# Designing a minibinder for the ribonuclease P protein

Target, the ribonuclease P protein component from the Terrabacteria group: MIARRFRLHRDGDVRRVRARGKVSAHKALIARILPNDLQPPQNRYTVIAGKKVGKAVQRNRLKRLTREALRCYHPWILPGHDIVLVCRGTVEEMPDLTHAQRSLHRILTRAELWSIPPGQPDGPPAPGSPVESGWSTPLAGAELAPAGEPAP

Starting binder, 86 residues: MSEYERVLRNLRGQFKDAARAAVRFADGDLEIALRRIRRQADWYVEMWISRYAKELSPEEQERLREARDELLREAEELIRELMAAQ

A model of the two together, with the target as the first chain:
């Protein structure tokens, strides 16, 4: 589950990212990436799996694996972007978390969206590494205004 | 290296990361890229200060705020360099 403050959930926003976002893709995943105007700068995500990649069970598994990979890398993704991740491959092409992590890692590398966040170690973890990353804000112990509305 | 110096180095790195992203999404429009980094500068500084508020003195926190203009100028210069190379 993507944490509520990082969800790209409004249909108009999702359509805009799908229409205007720059593409980065690897194997079973394709990303559409568009800057947003949130203050403070913050990423928002949605994950989509259409009917052509499988039946409901397969689509739900693809989405879950993708969200789990995103949870691992979220702290290292440069803030300020709306990102739509589309599962374009099948569960045979992305059978586990390591495959999802590898594809997402390549997508973010090609998009040049990596950045060192406050309070995190150098660089994102390698795909398949046992890491405890999550949706927690990199501003641990500090109170931050919630993201979700663009600055005027 | 002091904690202040480590934070400043990493904050500078994030300004440069933001500059490169601004170029990628500007579709060749320099003013779009510059406007984006200018809108983000204060928030990047405050996010780093907020994370290290217990480790940095109030004076060190103010020094980071004062560094904002130099960090922004460096990022804008990087944007101009990258766009000139396209």
């Amino acid at each position: 589950m993507i944490a509520r403050r990082f969800r790209l959930h409004r249909d108009g926003d999702v359509r805009r990212v799908r229409a205007r976002g720059k593409v980065s893709a690897h194997k079973a995943l394709i990303a559409r990436i568009l800057p947003n105007d949130l203050q403070p700068p913050q990423n928002r995500y949605t994950v989509i799996a259409g009917k052509k990649v499988g039946k409901a069970v397969q689509r739900n598994r693809l989405k879950r694996l993708t969200r789990e990979a995103l949870r691992c890398y979220h702290p290292w993704i440069l803030p300020g972007h709306d990102i739509v991740l589309v599962c374009r491959g099948t569960v045979e092409e992305m059978p586990d978390l390591t495959h999802a992590q590898r594809s997402l890692h390549r997508i973010l590398t090609r998009a040049e969206l990596w950045s060192i966040p406050p309070g995190q170690p150098d660089g994102p973890p390698a795909p398949g590494s046992p890491v405890e990353s999550g949706w927690s804000t990199p501003l641990a112990g500090a109170e931050l205004a919630p993201a979700g509305e663009p600055a005027p | 290296m002091s904690e202040y110096e480590r934070v400043l180095r990493n904050l500078r790195g994030q300004f440069k990361d933001a500059a490169r992203a601004a170029v990628r999404f500007a579709d060749g429009d320099l003013e779009i890229a510059l406007r984006r980094i200018r809108r983000q500068a204060d928030w990047y500084v405050e996010m780093w200060i907020s994370r290290y508020a217990k480790e940095l003195s109030p004076e060190e926190q103010e020094r980071l705020r004062e560094a904002r203009d130099e960090l922004l100028r460096e990022a804008e210069e990087l944007i101009r360099e990258l766009m000139a190379a396209q």

The site is mostly loops, with some strand and helix. The binder's first helix lies against target Ala111, Glu112 and Ser115 and reaches a patch formed by Lys22, Ile33, Pro35 and His81. Its second helix follows the target loops at Asn36 to Pro41 and Pro117 to Gly119.

Every structure here, and every gain, loss or tie, is computed rather than measured. Each round alters the best binder so far, called the incumbent.

## Round 1: R51Y

Binder Arg51, in helix 2, rests against target Pro118 and Gly119. Is this binder improved by R51Y?

Result: It appears not; predicted binding worsens greatly. No reliable pose emerges, so contacts cannot explain the loss. In this setting, a rigid ring may fit less easily than flexible arginine.

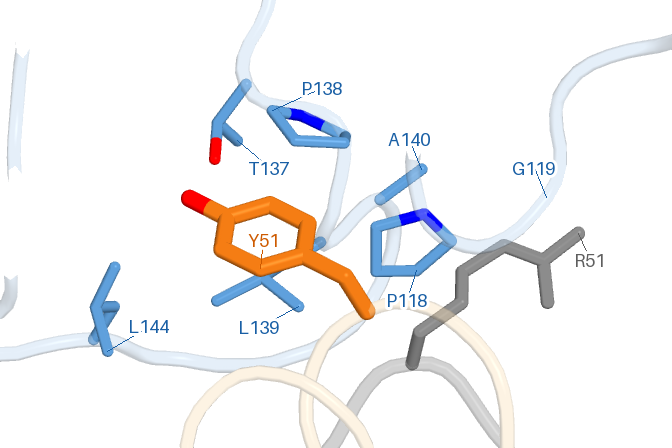
R51Y overlaid on the incumbent's pose, with the old side chain gray, the new one orange, and target residues including Pro118 and Gly119 blue. The close-ups each come from a single predicted structure, whose polar contacts are dashed; some don't hold up in repeat predictions, and the text doesn't count them.

## Round 2: Q14V and R51Y

Binder Gln14, in helix 1, hydrogen-bonds to target Ser115, while Arg51 meets target Pro118 and Gly119. Is Q14V with R51Y positive, negative or null for affinity?

Result: Strongly negative, by prediction. The binder again has no dependable placement. Valine does not rescue R51Y, and its own effect cannot be read here.

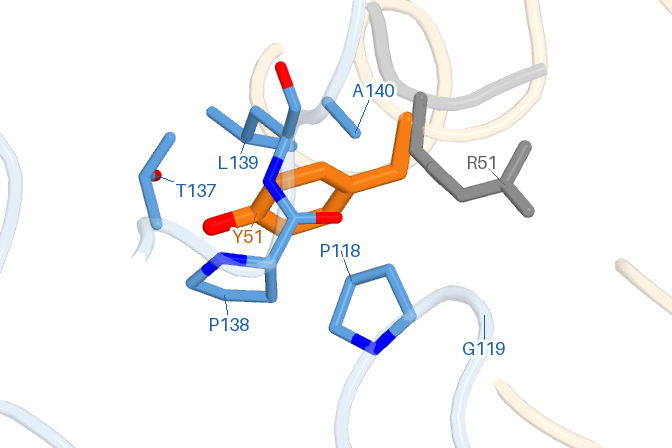
R51Y overlaid on the incumbent's pose near target Pro118, Gly119 and Leu139.

## Round 3: R39K

Binder Arg39, in helix 2, lies against target Asp37 and forms a salt bridge with it, while its backbone hydrogen-bonds to target Gln39. Could R39K cost the binder some of its grip?

Result: Yes, the modelled grip loosens sharply, and the pose becomes uncertain. Lysine keeps the charge, which suggests that arginine's reach or its broad, hydrogen-bonding guanidinium group matters.

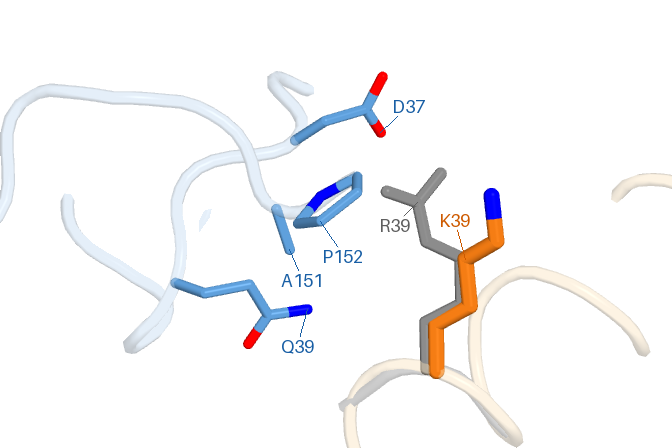
R39K overlaid on the incumbent's pose beside target Asp37 and Gln39.

## Round 4: W48Y

Binder Trp48, in helix 2, sits against target Pro117 and Pro118. Does W48Y improve the binder?

Result: It appears not; computed binding is much weaker. In a shifted pose, Tyr48 touches target Pro118 and Leu139. Binder Asp17 loses target Ser115, and binder Trp43 trades its bond to target Gln39 for contact with Pro79. Proline rings pair well with aromatic faces, and tryptophan's larger face probably covers this pair better.

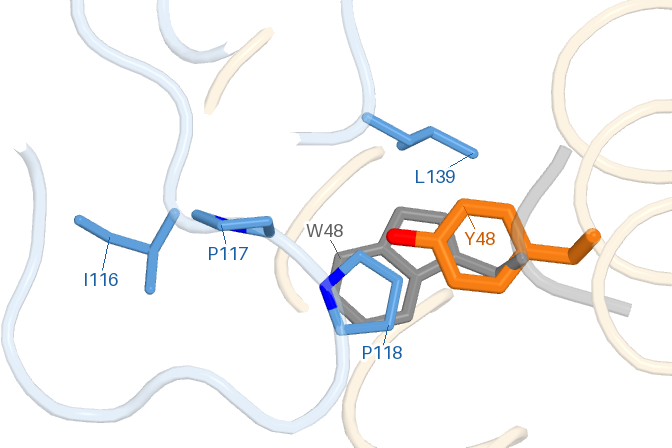
W48Y with target Ile116, Pro117, Pro118 and Leu139.

## Round 5: Q14N and F25Q

In helix 1, binder Gln14 bonds to target Ser115, and Phe25 nestles among target Lys22, Ile33, Pro35 and His81. How does Q14N with F25Q rate for affinity: positive, negative or null?

Result: Negative, with a large predicted loss and no trustworthy pose. Placing a polar amide on a largely nonpolar patch is a plausible cause, though shortening residue 14 may contribute.

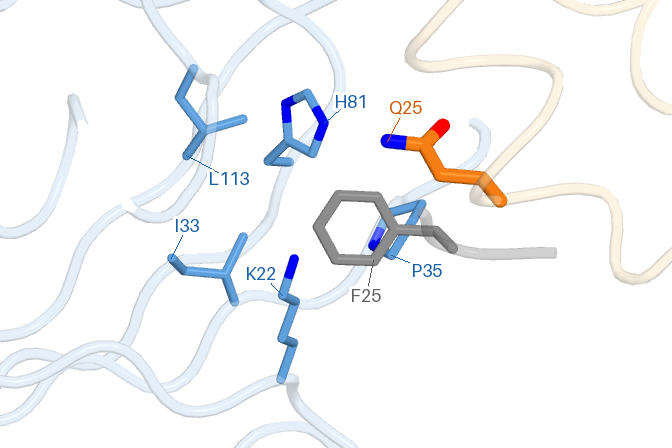
F25Q among target Lys22, Ile33, Pro35 and His81.

## Round 6: F25Y and M47Q

Binder Phe25 fills that same patch, and Met47, in helix 2, touches target Leu139. Could F25Y with M47Q weaken the binder's hold?

Result: Yes, the predicted hold is far looser. The binder adopts a different pose, where Gln47 still touches target Leu139 but Tyr25 offers only a backbone hydrogen bond to target Lys22. The patch may not accommodate an added hydroxyl, although neither change is tested alone.

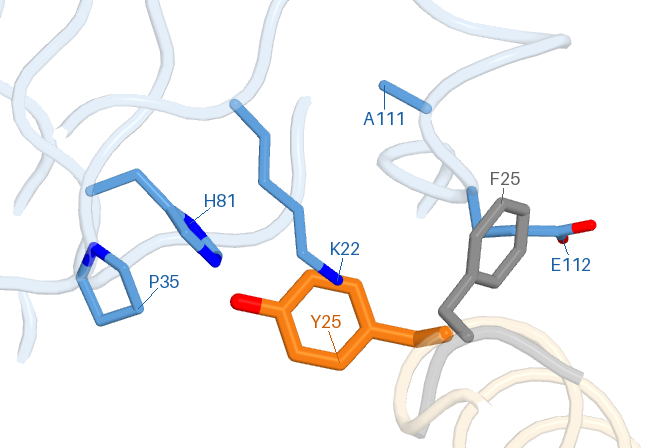
F25Y near target Lys22, Pro35 and His81, with the incumbent overlaid on the new pose.

## Round 7: D27N and R51E

Binder Asp27, in the loop after helix 1, forms a salt bridge with target Lys22. Binder Arg51 lies on target Pro118 and Gly119. Is the binder improved by D27N with R51E?

Result: It appears not; expected binding falls steeply, with no convincing pose. Asparagine cannot keep the salt bridge, and glutamate probably suits a proline surface poorly. Either could be responsible.

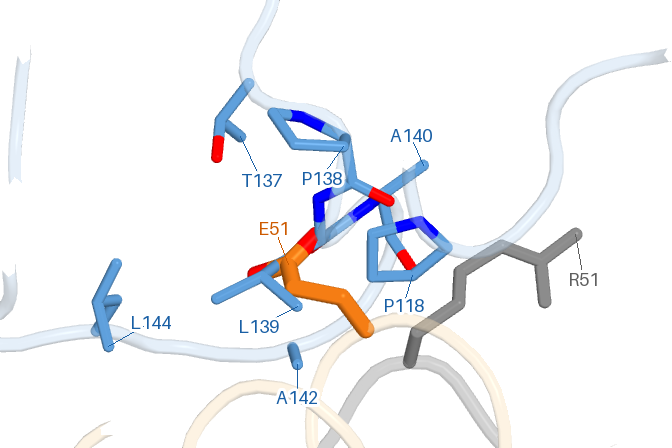
R51E overlaid on the incumbent's pose near target Pro118 and Leu139.

## Round 8: R24Q and D27L

Binder Arg24, in helix 1, touches target Ala111 and Glu112 and bonds to the Ala111 backbone. Binder Asp27 pairs with target Lys22. Is R24Q with D27L positive, negative or null for affinity?

Result: Heavily negative, as modelled. Neither new residue keeps a lasting contact, the pose shifts, and binder Asp17 leaves target Ser115. The lost charges likely helped position this end of the binder.

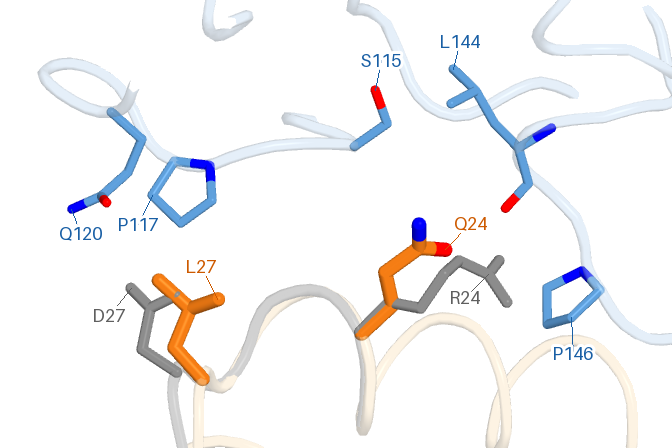
R24Q and D27L with target Ser115, Pro117 and Gln120, the incumbent overlaid on the new pose.

## Round 9: Q14V, D17S and R24K

Along helix 1, binder Gln14 and Asp17 hydrogen-bond to target Ser115, and Arg24 to the backbone of target Ala111. Could Q14V, D17S and R24K together cost some grip?

Result: No, the predicted grip tightens, and all three changes carry forward. In a shifted pose, Val14 and Ser17 rest on target Ser115, with Ser17 bonding to its backbone. Lys24 bonds to the backbone of target Arg110 while still touching Ala111 and Glu112. Binder Arg6 gains a salt bridge to target Asp122, and binder Trp48 exchanges target Pro117 for Ile116. Smaller side chains may let the helix settle better, but no single change can take the credit.

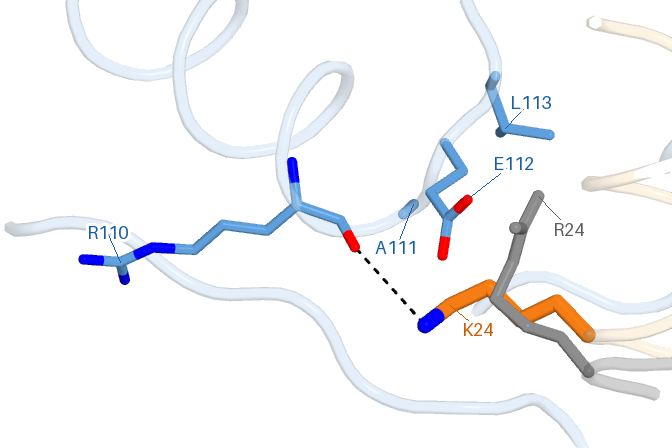
R24K beside target Arg110, Ala111 and Glu112.

## Round 10: R51Y and M83I

In the new incumbent, binder Arg51 touches target Ala140, while Met83, in helix 3, has no regular target partner. Do R51Y and M83I improve the binder?

Result: It appears so; computed binding strengthens, and both are kept. Tyr51 lies on target Thr137 and Pro138, while Ile83 stays off the interface. Binder Asn10 and Ala18 pick up target Ile116 and Leu78, respectively. The tyrosine that hurt in rounds 1 and 2 thus seems to depend on context: the remodelled helix 1, Ile83 or both may make it acceptable.

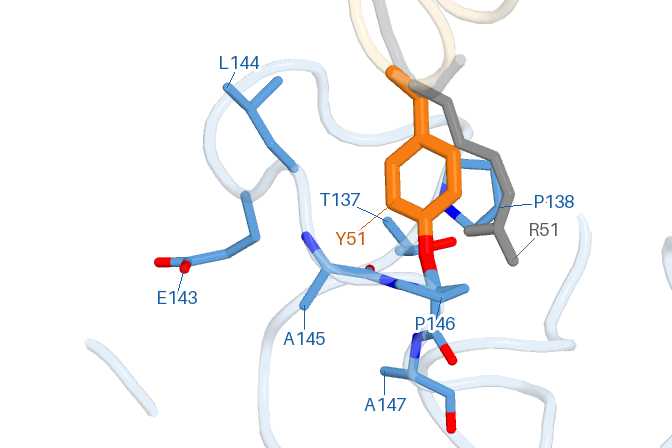
R51Y near target Thr137 and Pro138, with the earlier binder overlaid on the new pose.

## Round 11: R6D and V14A

In helix 1, binder Arg6 pairs with target Asp122, and Val14 touches target Ser115 and Leu139. Would you rate R6D with V14A positive, negative or null for affinity?

Result: Negative by a wide predicted margin, with no credible pose. Aspartate may repel target Asp122, and alanine offers less packing surface. The two effects cannot be separated.

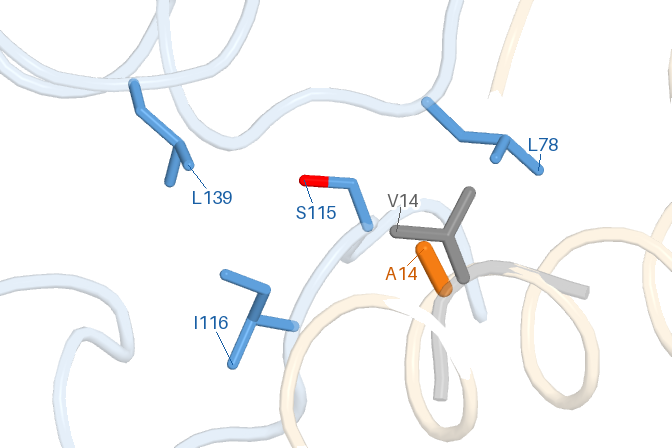
V14A with target Leu78, Ser115, Ile116 and Leu139.

## Round 12: F25Q, M47W and Y51V

Binder Phe25 occupies its patch, now including target Leu113. Binder Met47 touches target Pro40, Pro41 and Leu139, and Tyr51 meets target Thr137 and Pro138. Could F25Q, M47W and Y51V loosen the grip?

Result: Yes, the modelled grip slackens greatly. Gln25 retains only target Pro35, Trp47 reaches target Pro79, Ser115 and Leu144, and Val51 merely grazes the target. Binder Ser17 and Ala18 lose their partners. New contacts elsewhere apparently cannot replace the lost aromatic packing, though all three changes may contribute.

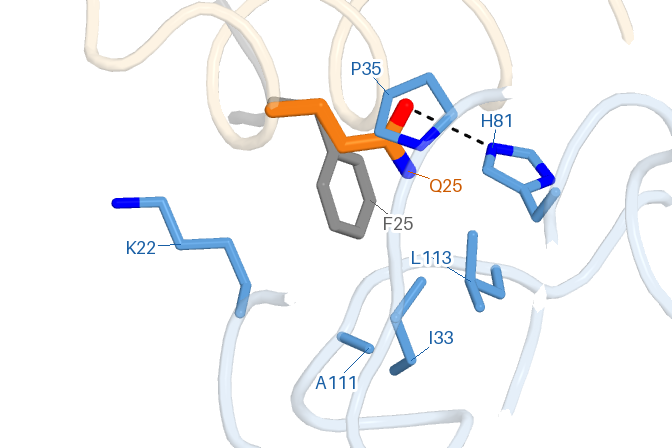
F25Q with target Ile33, Pro35, His81 and Leu113.

## Round 13: A21Y, F25T and W48M

Binder Ala21, in helix 1, brushes target Leu78 and Glu112. Binder Phe25 fills its patch, and Trp48 contacts target Ile116, Pro138 and Leu139. Is the binder improved by A21Y, F25T and W48M?

Result: It appears not; predicted binding is far poorer, and the placement is unresolved. Removing two aromatic side chains probably costs packing, and tyrosine may crowd the space around position 21.

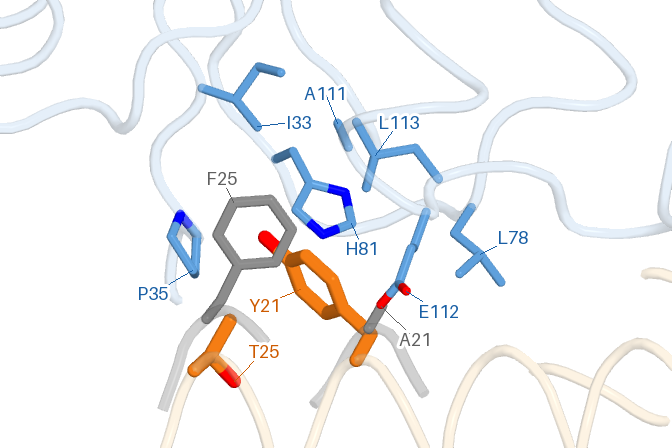
F25T and A21Y with target Ile33, Pro35, Leu78 and Glu112.

## Round 14: E3I

Binder Glu3, near the start of helix 1, makes no persistent target contact. Is E3I positive, negative or null for affinity?

Result: Positive, by prediction, and E3I joins the incumbent. Ile3 has no persistent contact either, but the pose shifts. Binder Val14 moves from target Ser115 to Ile116, Trp43 gains target Pro79, and Met47 gains target Pro118, while binder Arg6 and Asn10 lose their bonds to target Asp122. The benefit seems indirect, and the contacts do not reveal why the binder moves.

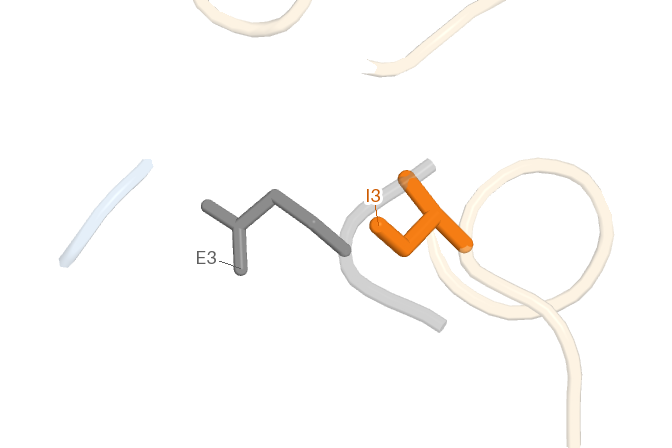
E3I, with no target residue close enough to draw.

## Round 15: Y52H

Binder Tyr52, in helix 2, hydrogen-bonds to the backbone of target Gly119. Could Y52H cost some grip?

Result: Yes, the computed grip loosens. His52 finds no stable partner and the pose shifts. Bonds to target Asp122 return, but binder Lys24 loses its bond to target Arg110, and Val14 leaves target Ile116. Histidine is probably too short to stand in for tyrosine's hydroxyl.

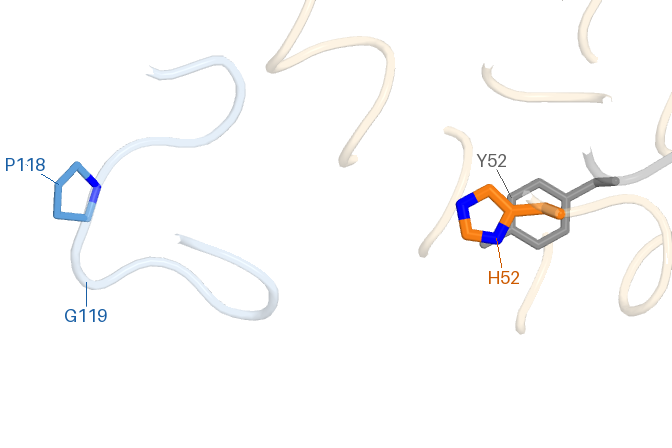
Y52H beside target Pro118 and Gly119.

## Round 16: R9M and R36H

Binder Arg9, in helix 1, only skims target Asp122. Binder Arg36, in helix 2, lies on target Pro35 and bonds to the backbones of target Asn36 and Gly80. Do R9M and R36H improve the binder?

Result: It appears not; modelled binding drops sharply. Neither replacement holds the target, and in the shifted pose binder Trp48 and Tyr51 lose target Pro117 and Pro118, respectively. R36H is the likelier cause, since histidine lacks arginine's reach, but it is not isolated.

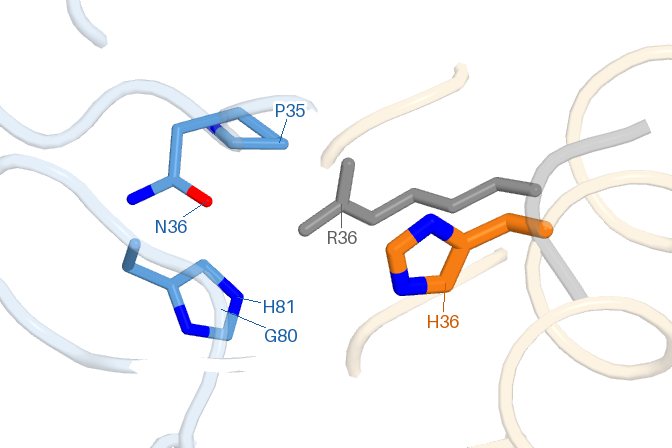
R36H with target Pro35, Asn36, Gly80 and His81.

## Round 17: E46Q

Binder Glu46, in helix 2, has no consistent target partner. How does E46Q rate for affinity: positive, negative or null?

Result: Null, most likely; predicted binding is about the same, and the incumbent stays. Gln46 grazes target Leu139, which binder Met47 now also touches. Charge at this peripheral position seems to matter little.

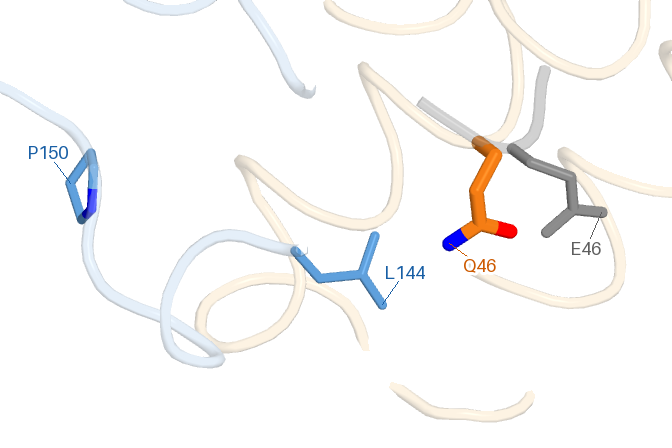
E46Q with target Leu144 and Pro150.

## Round 18: F25Q, Q40G and Y51E

Binder Phe25 sits in its patch. In helix 2, Gln40 touches target Pro41, and Tyr51 covers target Pro118 and Gly119. Could F25Q, Q40G and Y51E weaken the hold?

Result: Yes, the expected hold is much weaker, and no reliable pose remains. Polar side chains replace two aromatic rings, and glycine may destabilize the helix. Any of these could contribute.

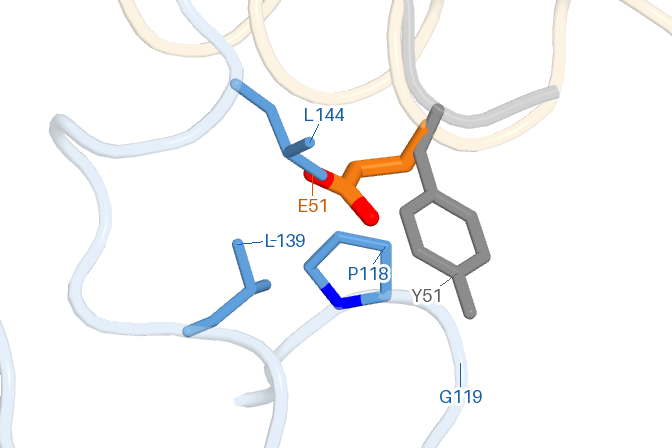
Y51E overlaid on the incumbent's pose near target Pro118 and Gly119.

## The final design

The best design is the incumbent from round 14, carrying E3I, Q14V, D17S, R24K, R51Y and M83I. It is predicted to bind far better than the start, with a confidently modelled interface.

Final sequence: MSIYERVLRNLRGVFKSAARAAVKFADGDLEIALRRIRRQADWYVEMWISYYAKELSPEEQERLREARDELLREAEELIRELIAAQ

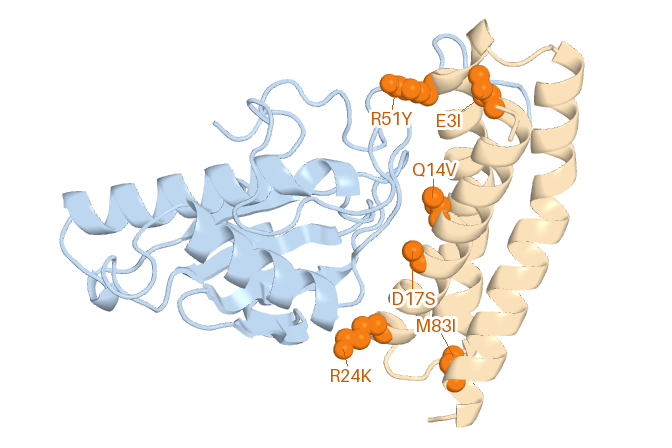
The final complex, with the target pale blue, the binder pale orange, and side chains that differ from the start as orange spheres.

## What this target wants from a binder

The predictions favor aromatic packing in two regions. Binder Phe25 covers the target patch of Lys22, Ile33, Pro35, His81 and Leu113, and every variant replacing it fares far worse, though always alongside other changes. Helix 2 covers the target's prolines: binder Trp43 meets Pro40, Pro41 and Pro79, while binder Met47, Trp48 and Tyr51 gather around Pro118. Tryptophan is favored over tyrosine at 48, whereas tyrosine at 51 is favored only in the later background.

Around this packing, the predictions favor polar side chains with enough reach. Binder Arg39 pairs with target Asp37, and binder Asp27 with target Lys22. Binder Lys24, Arg36 and Tyr52 bond to the target backbone. Where helix 1 passes target Trp114 to Ile116, compact Val14 and Ser17 are favored, as a set with Lys24. Isoleucines at binder positions 3 and 83 accompany predicted gains without steady target contact.

The predictions argue against lysine at binder position 39 and histidine at 52. Less directly, they argue against polar replacements at 25, histidine at 36, glutamate at 51 and removing the charge at 27. Even a conservative swap can be costly when it gives up reach or ring surface.